Mutating a nanobody against TonB

The binder covers a surface of the energy transducer TonB, from a Gemmatimonadota bacterium, formed by an exposed β-strand, its neighboring strands and one side of a helix. Apolar side chains lie between strand and helix, with polar and charged groups nearby.

The target sequence is: MWDQDIEGQTLLRVRVNDVGRVDDVEIMQSSGHPALDTAAVRGARSLRFEPARRNGKRIEVWAQVPVEFSKQAQPGGGDRY

The starting nanobody is: QVQLQESGGGLVQAGGSLRLSCATSTHISSRYVFAWFRQAPGKEREFVAVLRVRTGRTDYANSVKNRFTISRDNAKNTVYLQMNSLKPEDTAVYYCAARERGSGIQFLINFDNWGQGTQVTVSS

This is the structural model for those sequences.
């Protein structure tokens, strides 16, 4: 994992309730790696959102969440324009 | 704090093209990930495209793949969204967003800055 440029994306759809918590998760586009998709779904349940509003009232909505899988970031390293 | 401002939206006939611009207030460094999202009235905000500056790698929602292209111009500190073969269902406010890349699993919902949005309307 570390010595490869393993990058990918799982696109999720999460249902955010009227208090900003996630109460449902769907995979819209798989990363092609089931273990990574599973980790994305599991982690998505811990997300917190500002509740959506319609006419000033909090509502339940779906939100699309890209989940990035990337190599460990280096502090200050690799910065080029 | 990256400041973002979109432009280039407008009214276009189905089958047409538009290019959106997202001007950034700072140099585009390899630390950043840029994305476009869109939202139509009464619908969820939808992921459109992402550009990872470090690698140049991009990803797209299936609904826009092969029709839209995200790109950047470092000299102009601008990220673009080229939209071709536009359809009425592409009608939305388009938002540019930026964040620093991290490591491991990252949920791209906590972008540091979002633009104000630019309206794209595609007539049939």
């Amino acid at each position: 994992m570390w010595d490869q440029d393993i990058e990918g994306q799982t696109l999720l759809r999460v249902r955010v309730n009227d208090v900003g918590r996630v109460d449902d998760v769907e995979i819209m586009q798989s990363s092609g790696h089931p273990a990574l998709d599973t980790a994305a779904v599991r982690g998505a349940r811990s997300l917190r959102f500002e509740p959506a509003r319609r006419n000033g009232k909090r509502i339940e909505v779906w939100a699309q969440v890209p989940v990035e899988f990337s190599k460990q970031a280096q502090p200050g390293g690799g910065d080029r324009y | 704090q990256v400041q973002l401002q979109e432009s280039g939206g407008g009214l276009v006939q189905a089958g047409g093209s538009l290019r959106l611009s997202c001007a950034t207030s700072t140099h585009i460094s390899s630390r950043y990930v840029f994305a476009w999202f869109r939202q139509a009235p009464g619908k969820e905000r939808e992921f459109v495209a992402v550009l990872r500056v470090r690698t140049g790698r991009t990803d797209y929602a299936n609904s826009v793949k092969n029709r839209f292209t995200i790109s950047r111009d470092n000299a102009k500190n601008t990220v673009y969204l080229q939209m071709n073969s536009l359809k009425p269902e592409d009608t939305a406010v388009y938002y540019c967003a930026a964040r620093e890349r991290g490591s491991g699993i990252q949920f791209l919902i906590n972008f540091d800055n979002w633009g104000q949005g630019t309206q794209v309307t595609v007539s049939s």

Numbering runs sequentially along each chain, without an antibody numbering scheme. All structures and outcomes here are computer predictions, and none has been measured.

At the start, the binder's CDR3 lies along target P66 to S70 and makes backbone hydrogen bonds to it, while CDR2 and the framework meet the adjoining surface. Each variant is compared with the parent sequence, meaning the best design up to that point.

V50S/L108T is predicted to be neutral. Binder S50 gains a hydrogen bond to target Q9, but T108 only grazes the strand, where leucine hydrogen-bonded to target P66 and packed against P66 and E68. The pose shifts, and gains and losses may cancel.

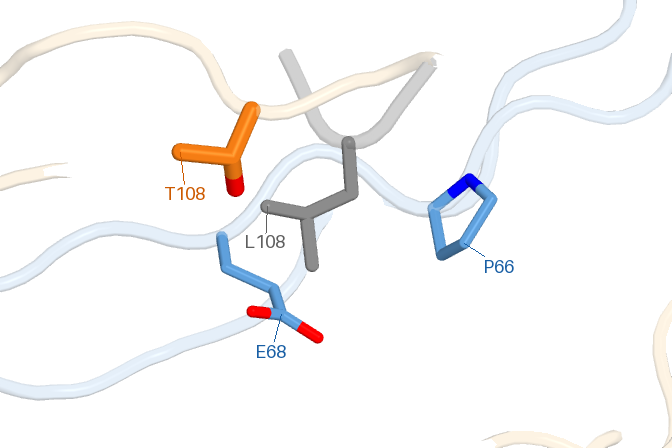
L108T beside target P66 and E68, with the old side chain in gray, the new one in orange and target residues in blue. Only one of the repeated predictions is pictured each time, with dashes for its possible hydrogen bonds; some don't hold up in repeat predictions, and the text doesn't count them.

For R31Y/I109N, the prediction is strongly deleterious. Binder R31 has no stable contact in the parent, whereas I109 rests against target L47, F49 and V65. No reliable pose emerges. A polar amide on that apolar patch is the likelier cause, though the mutations are not tested separately.

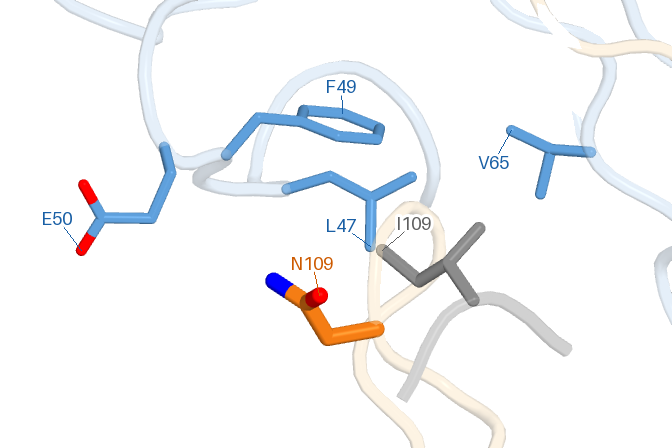
I109N near target L47, F49 and V65, with the variant overlaid on the parent's pose.

S29N/G102A comes out neutral in the prediction. Binder position 29 stays off the target, and A102 only brushes target S70, as glycine does. Hydrogen bonds from binder R52 to target Q9 and binder Q106 to target S70 disappear at no evident cost.

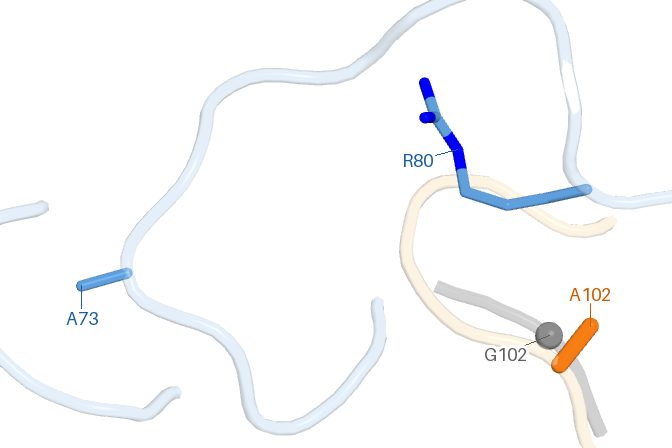
G102A with target A73 and R80.

R54N/G102W is also predicted to be neutral. Binder position 54 has no lasting contact before or after, and W102 just reaches target S70 and R80. Since both alanine and tryptophan are accommodated, position 102 probably has open space around it.

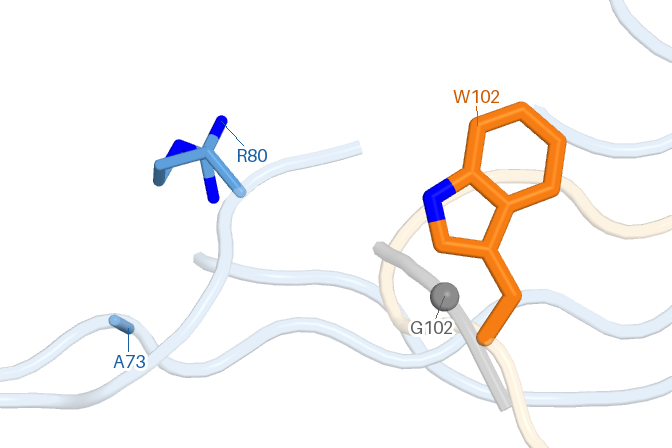
G102W with target A73 and R80.

S103Q/G104F is predicted to be deleterious. In the parent, binder S103 touches target Q72, and G104 makes a backbone hydrogen bond with target S70. The variant cannot be placed with confidence. Glycine permits backbone angles that other residues resist, which may matter here.

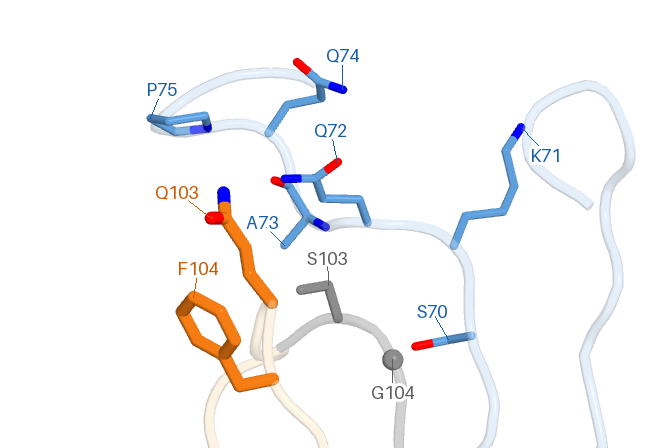
S103Q/G104F near target S70 to P75, overlaid on the parent's pose.

With S30H/G104V, the predicted effect is deleterious. Binder position 30 remains out of contact. V104 keeps the backbone bond to target S70 and adds packing there, but the pose moves and binder F37 loses target P66. A side chain at 104 may displace the loop.

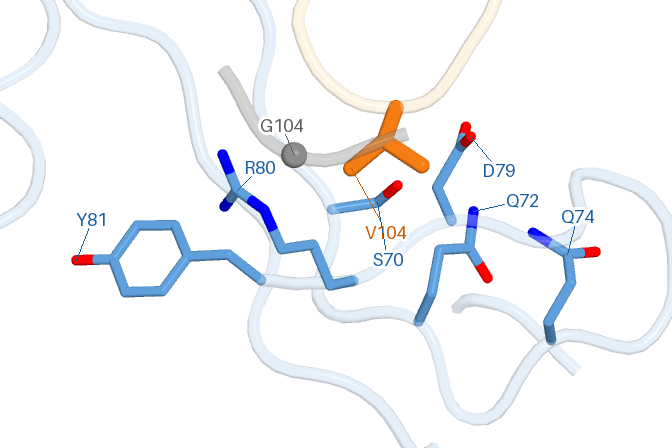
G104V among target S70, Q72 and R80.

The prediction for R54Q/R57D is deleterious. Binder position 54 again makes no regular contact. R57 lightly touches target E7 and G8, and aspartate in its place puts a negative charge near E7. Repulsion is a plausible explanation, especially as an amide at 54 is tolerated in R54N/G102W.

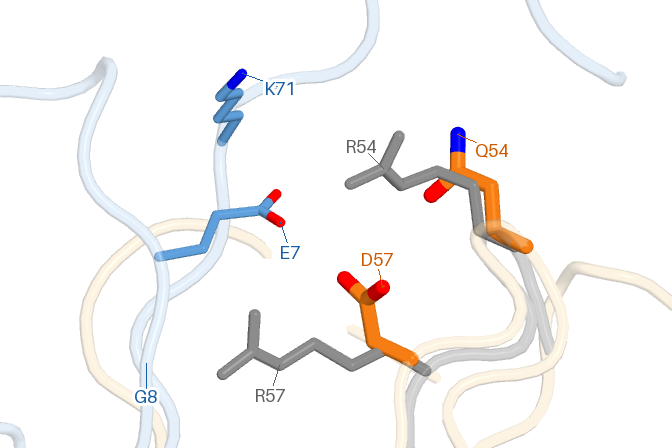
R54Q/R57D with target E7, G8 and K71.

I28V/S103Y is predicted to have a neutral effect. Binder position 28 is away from the interface. Y103 gives up serine's packing on target Q72 and only skims S70 and K71, suggesting that the Q72 contact is dispensable and that a large residue can fit here.

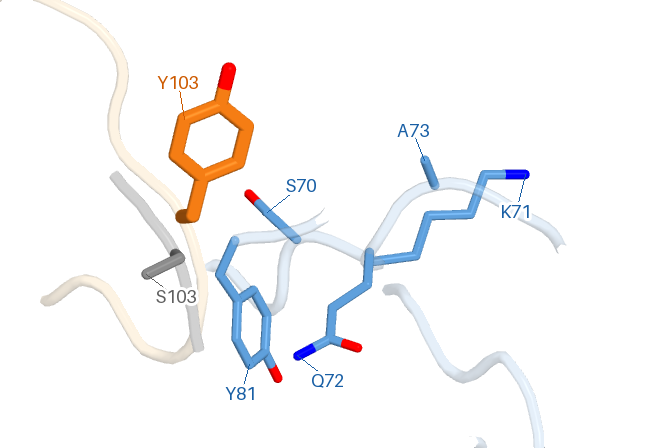
S103Y near target S70, K71 and Q72.

T55S/I105E is deleterious according to the prediction. Binder T55 has no persistent contact, but I105 packs against target F69, and the variant yields no dependable pose. Burying a carboxylate against an aromatic ring costs hydration, so I105E is the more likely culprit.

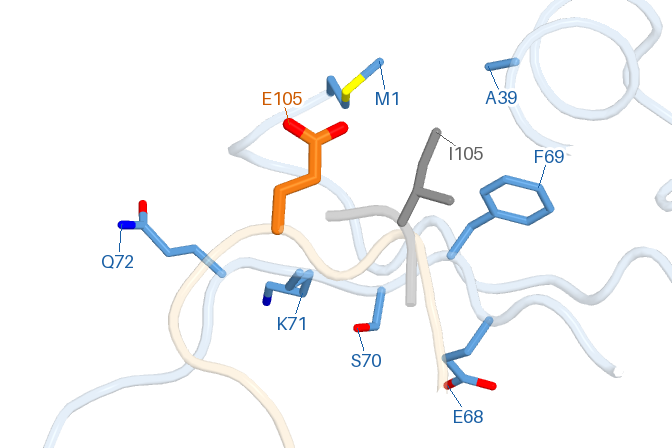
I105E near target A39 and F69, overlaid on the parent's pose.

V50S/T55Y is predicted to be beneficial. Binder S50 hydrogen-bonds to target Q9, which valine hardly reaches, while Y55 has no stable contact in this pose. Binder R52 trades its hydrogen bond to Q9 for a salt bridge with target E7, and binder R57 settles on target G8. This CDR2 rearrangement may explain the gain, but neither mutation can be credited alone. The variant becomes the parent sequence.

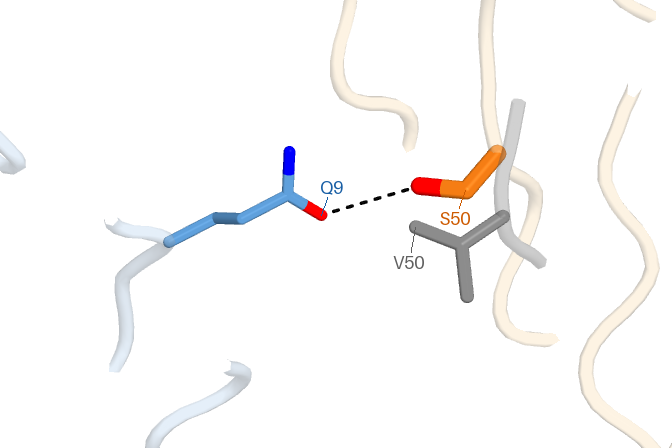
V50S beside target Q9.

I105S/F107N is predicted to be strongly deleterious. Besides the contact of binder I105 with target F69, the parent has F107 lodged between the target's helix (A40, G43, A44) and strand (V65, V67), next to L47. No reliable pose remains, probably because small polar residues cannot fill this hydrophobic groove.

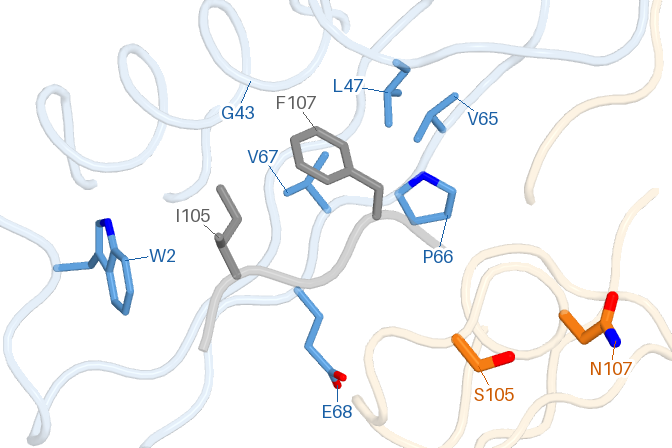
I105S/F107N near target L47, V65 and V67, overlaid on the parent's pose.

For S50V/R101L, the predicted effect is strongly beneficial. Binder L101 packs against target E68, where arginine has no steady contact. The restored V50 gives up the bond to target Q9 and packs on target P66. The pose shifts, and binder E44 moves its salt bridge from target R13 to target R54. Added apolar packing along the strand may drive the gain, though the mutations' shares are unknown. This becomes the parent sequence, with T55Y retained.

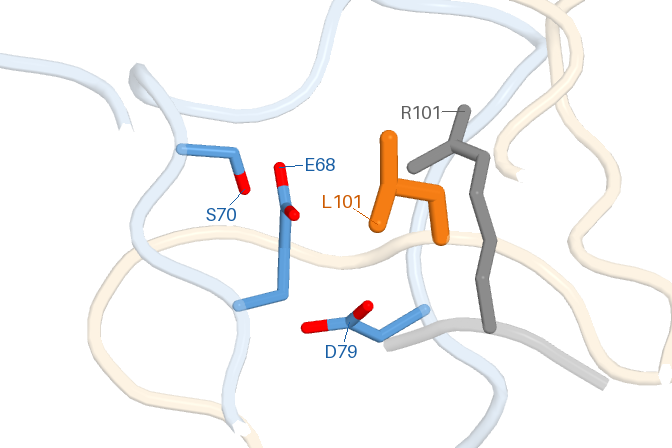
R101L with target E68, S70 and D79.

S103L/L108M proves strongly deleterious in the prediction. Binder L103 extends serine's contact with target Q72 to A73 and Y81, and M108 keeps leucine's contacts with P66 and E68, so the local contacts do not explain the loss. The pose changes, however: binder V50 leaves target P66, and binder E44 returns to target R13, undoing part of the parent's arrangement.

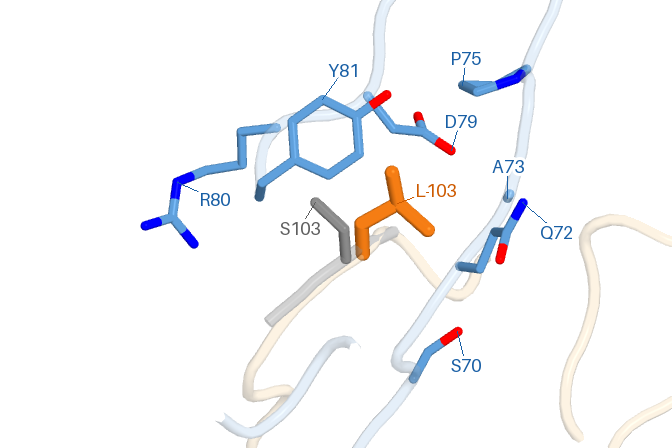
S103L with target Q72, A73 and Y81.

F107V/L108K is predicted to be strongly deleterious, and the complex has no dependable pose. Binder V107 is hydrophobic but presumably too short to span the groove as phenylalanine does. K108 also brings a charge where leucine packs on target P66, so both mutations may contribute.

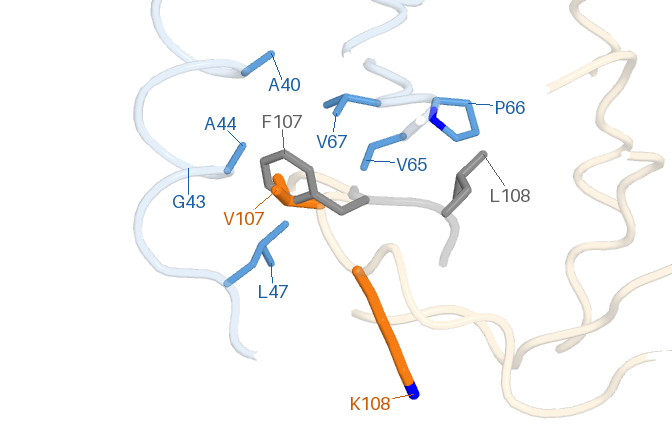
F107V/L108K with target G43, L47, V65 and P66.

The prediction for E100D/G104I is strongly deleterious. Binder E100 has no lasting target contact, while G104 bonds through its backbone to target S70. The variant cannot be placed reliably. As with phenylalanine and valine, a bulky replacement at 104 appears to disturb the loop.

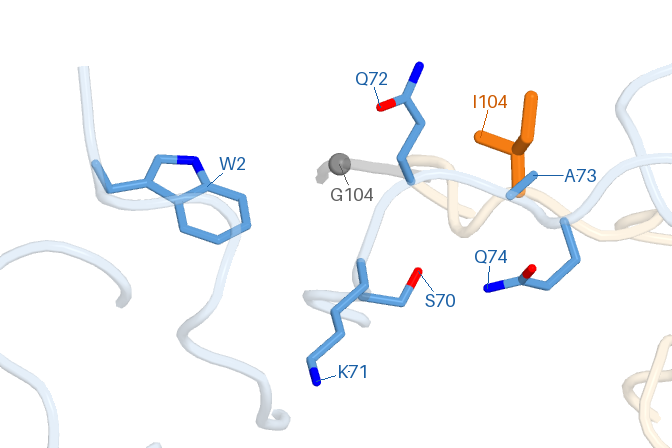
G104I near target S70, K71 and Q72, overlaid on the parent's pose.

With F107S/N113Y, the predicted effect is strongly deleterious, and no trustworthy pose is found. Binder N113 makes no regular contact in the parent, so the simplest reading is that serine at 107 leaves the target's groove largely empty.

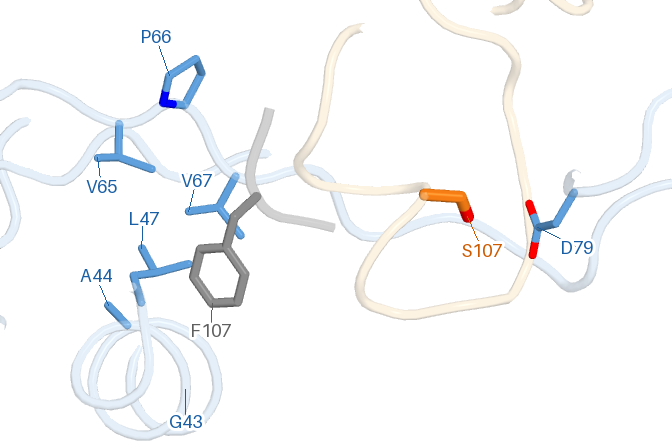
F107S near target G43, L47 and V67, overlaid on the parent's pose.

S103G/F107P is likewise predicted to be strongly deleterious, with no secure pose. Glycine removes the binder side chain that touches target Q72. More seriously, one suspects, proline removes the aromatic ring from the groove and constrains the backbone where CDR3 pairs with the target's strand.

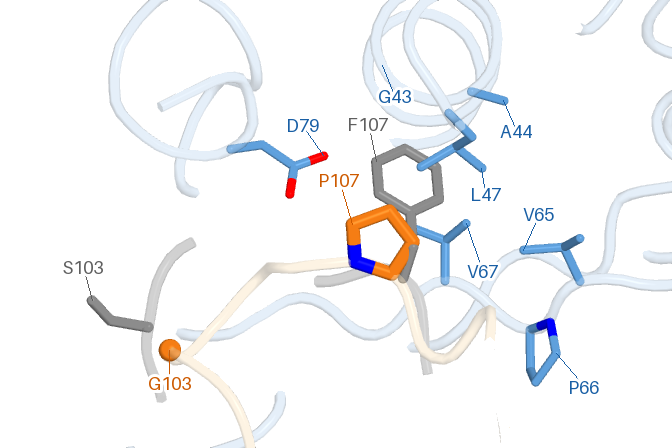
S103G/F107P with target G43, L47, V65 and V67.

Y55T/I105P is predicted to be deleterious. In the current parent, binder Y55 hydrogen-bonds to target E7 and packs on E7 and S70, and threonine loses these contacts. P105 keeps target F69 and reaches W2, but lacks isoleucine's packing on A39 and V67. Binder F107 also loses target A40. A new salt bridge from binder R54 to target E7 apparently does not compensate.

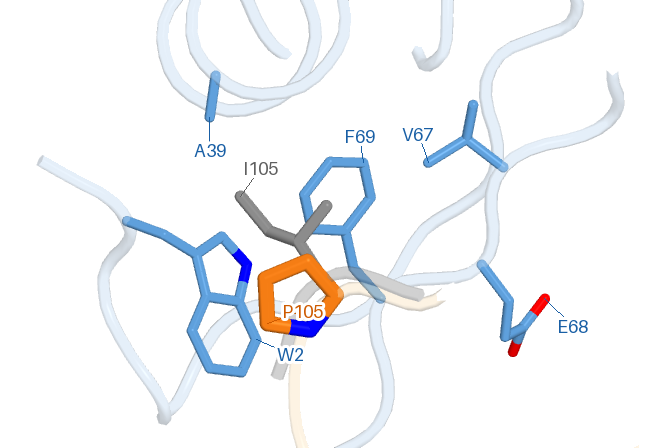
I105P among target W2, A39, V67 and F69.

The best design overall is the one produced by S50V/R101L. Because position 50 returns to valine, it differs from the start only by T55Y/R101L. It is predicted to bind much better than the starting nanobody, and its interface is modelled with confidence.

Its sequence is: QVQLQESGGGLVQAGGSLRLSCATSTHISSRYVFAWFRQAPGKEREFVAVLRVRYGRTDYANSVKNRFTISRDNAKNTVYLQMNSLKPEDTAVYYCAARELGSGIQFLINFDNWGQGTQVTVSS

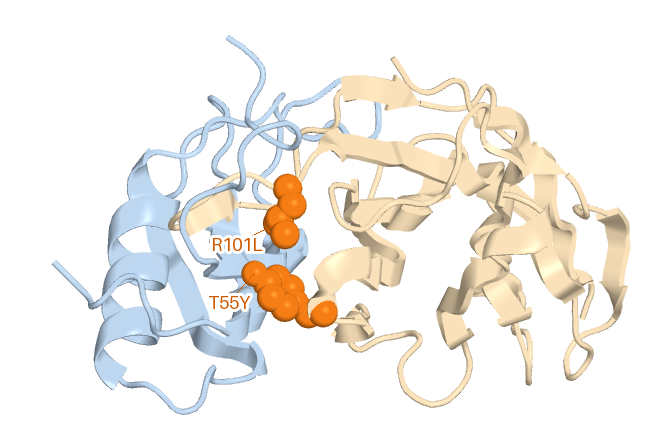
The final complex, with the target in pale blue, the binder in pale orange and side chains that differ from the start as orange spheres.

The predictions favor a CDR3 that pairs with the target's strand through the backbones of binder G104, Q106 and L108 while covering the adjacent apolar surface. That calls for phenylalanine at binder 107, between helix and strand, and for isoleucine or perhaps a similar hydrophobic residue at 105 and 109, against target F69 and the L47, F49 and V65 patch. Glycine is preferred at 104. Leucine at 108 is the safest choice, although threonine is tolerated alongside V50S.

Around this core, the best model has binder V50 on target P66, L101 on target E68 and Y55 on target E7 and S70, with binder R52 and R57 forming salt bridges to E68. Binder position 102 accepts small or large residues. The predictions disfavor small or polar residues in the hydrophobic groove, proline at binder 105 or 107, bulk at 104, and negative charge at 57 near target E7. Since mutations are always tested in pairs, each of these preferences is an inference, best supported where several variants agree, as at 104, 105 and 107.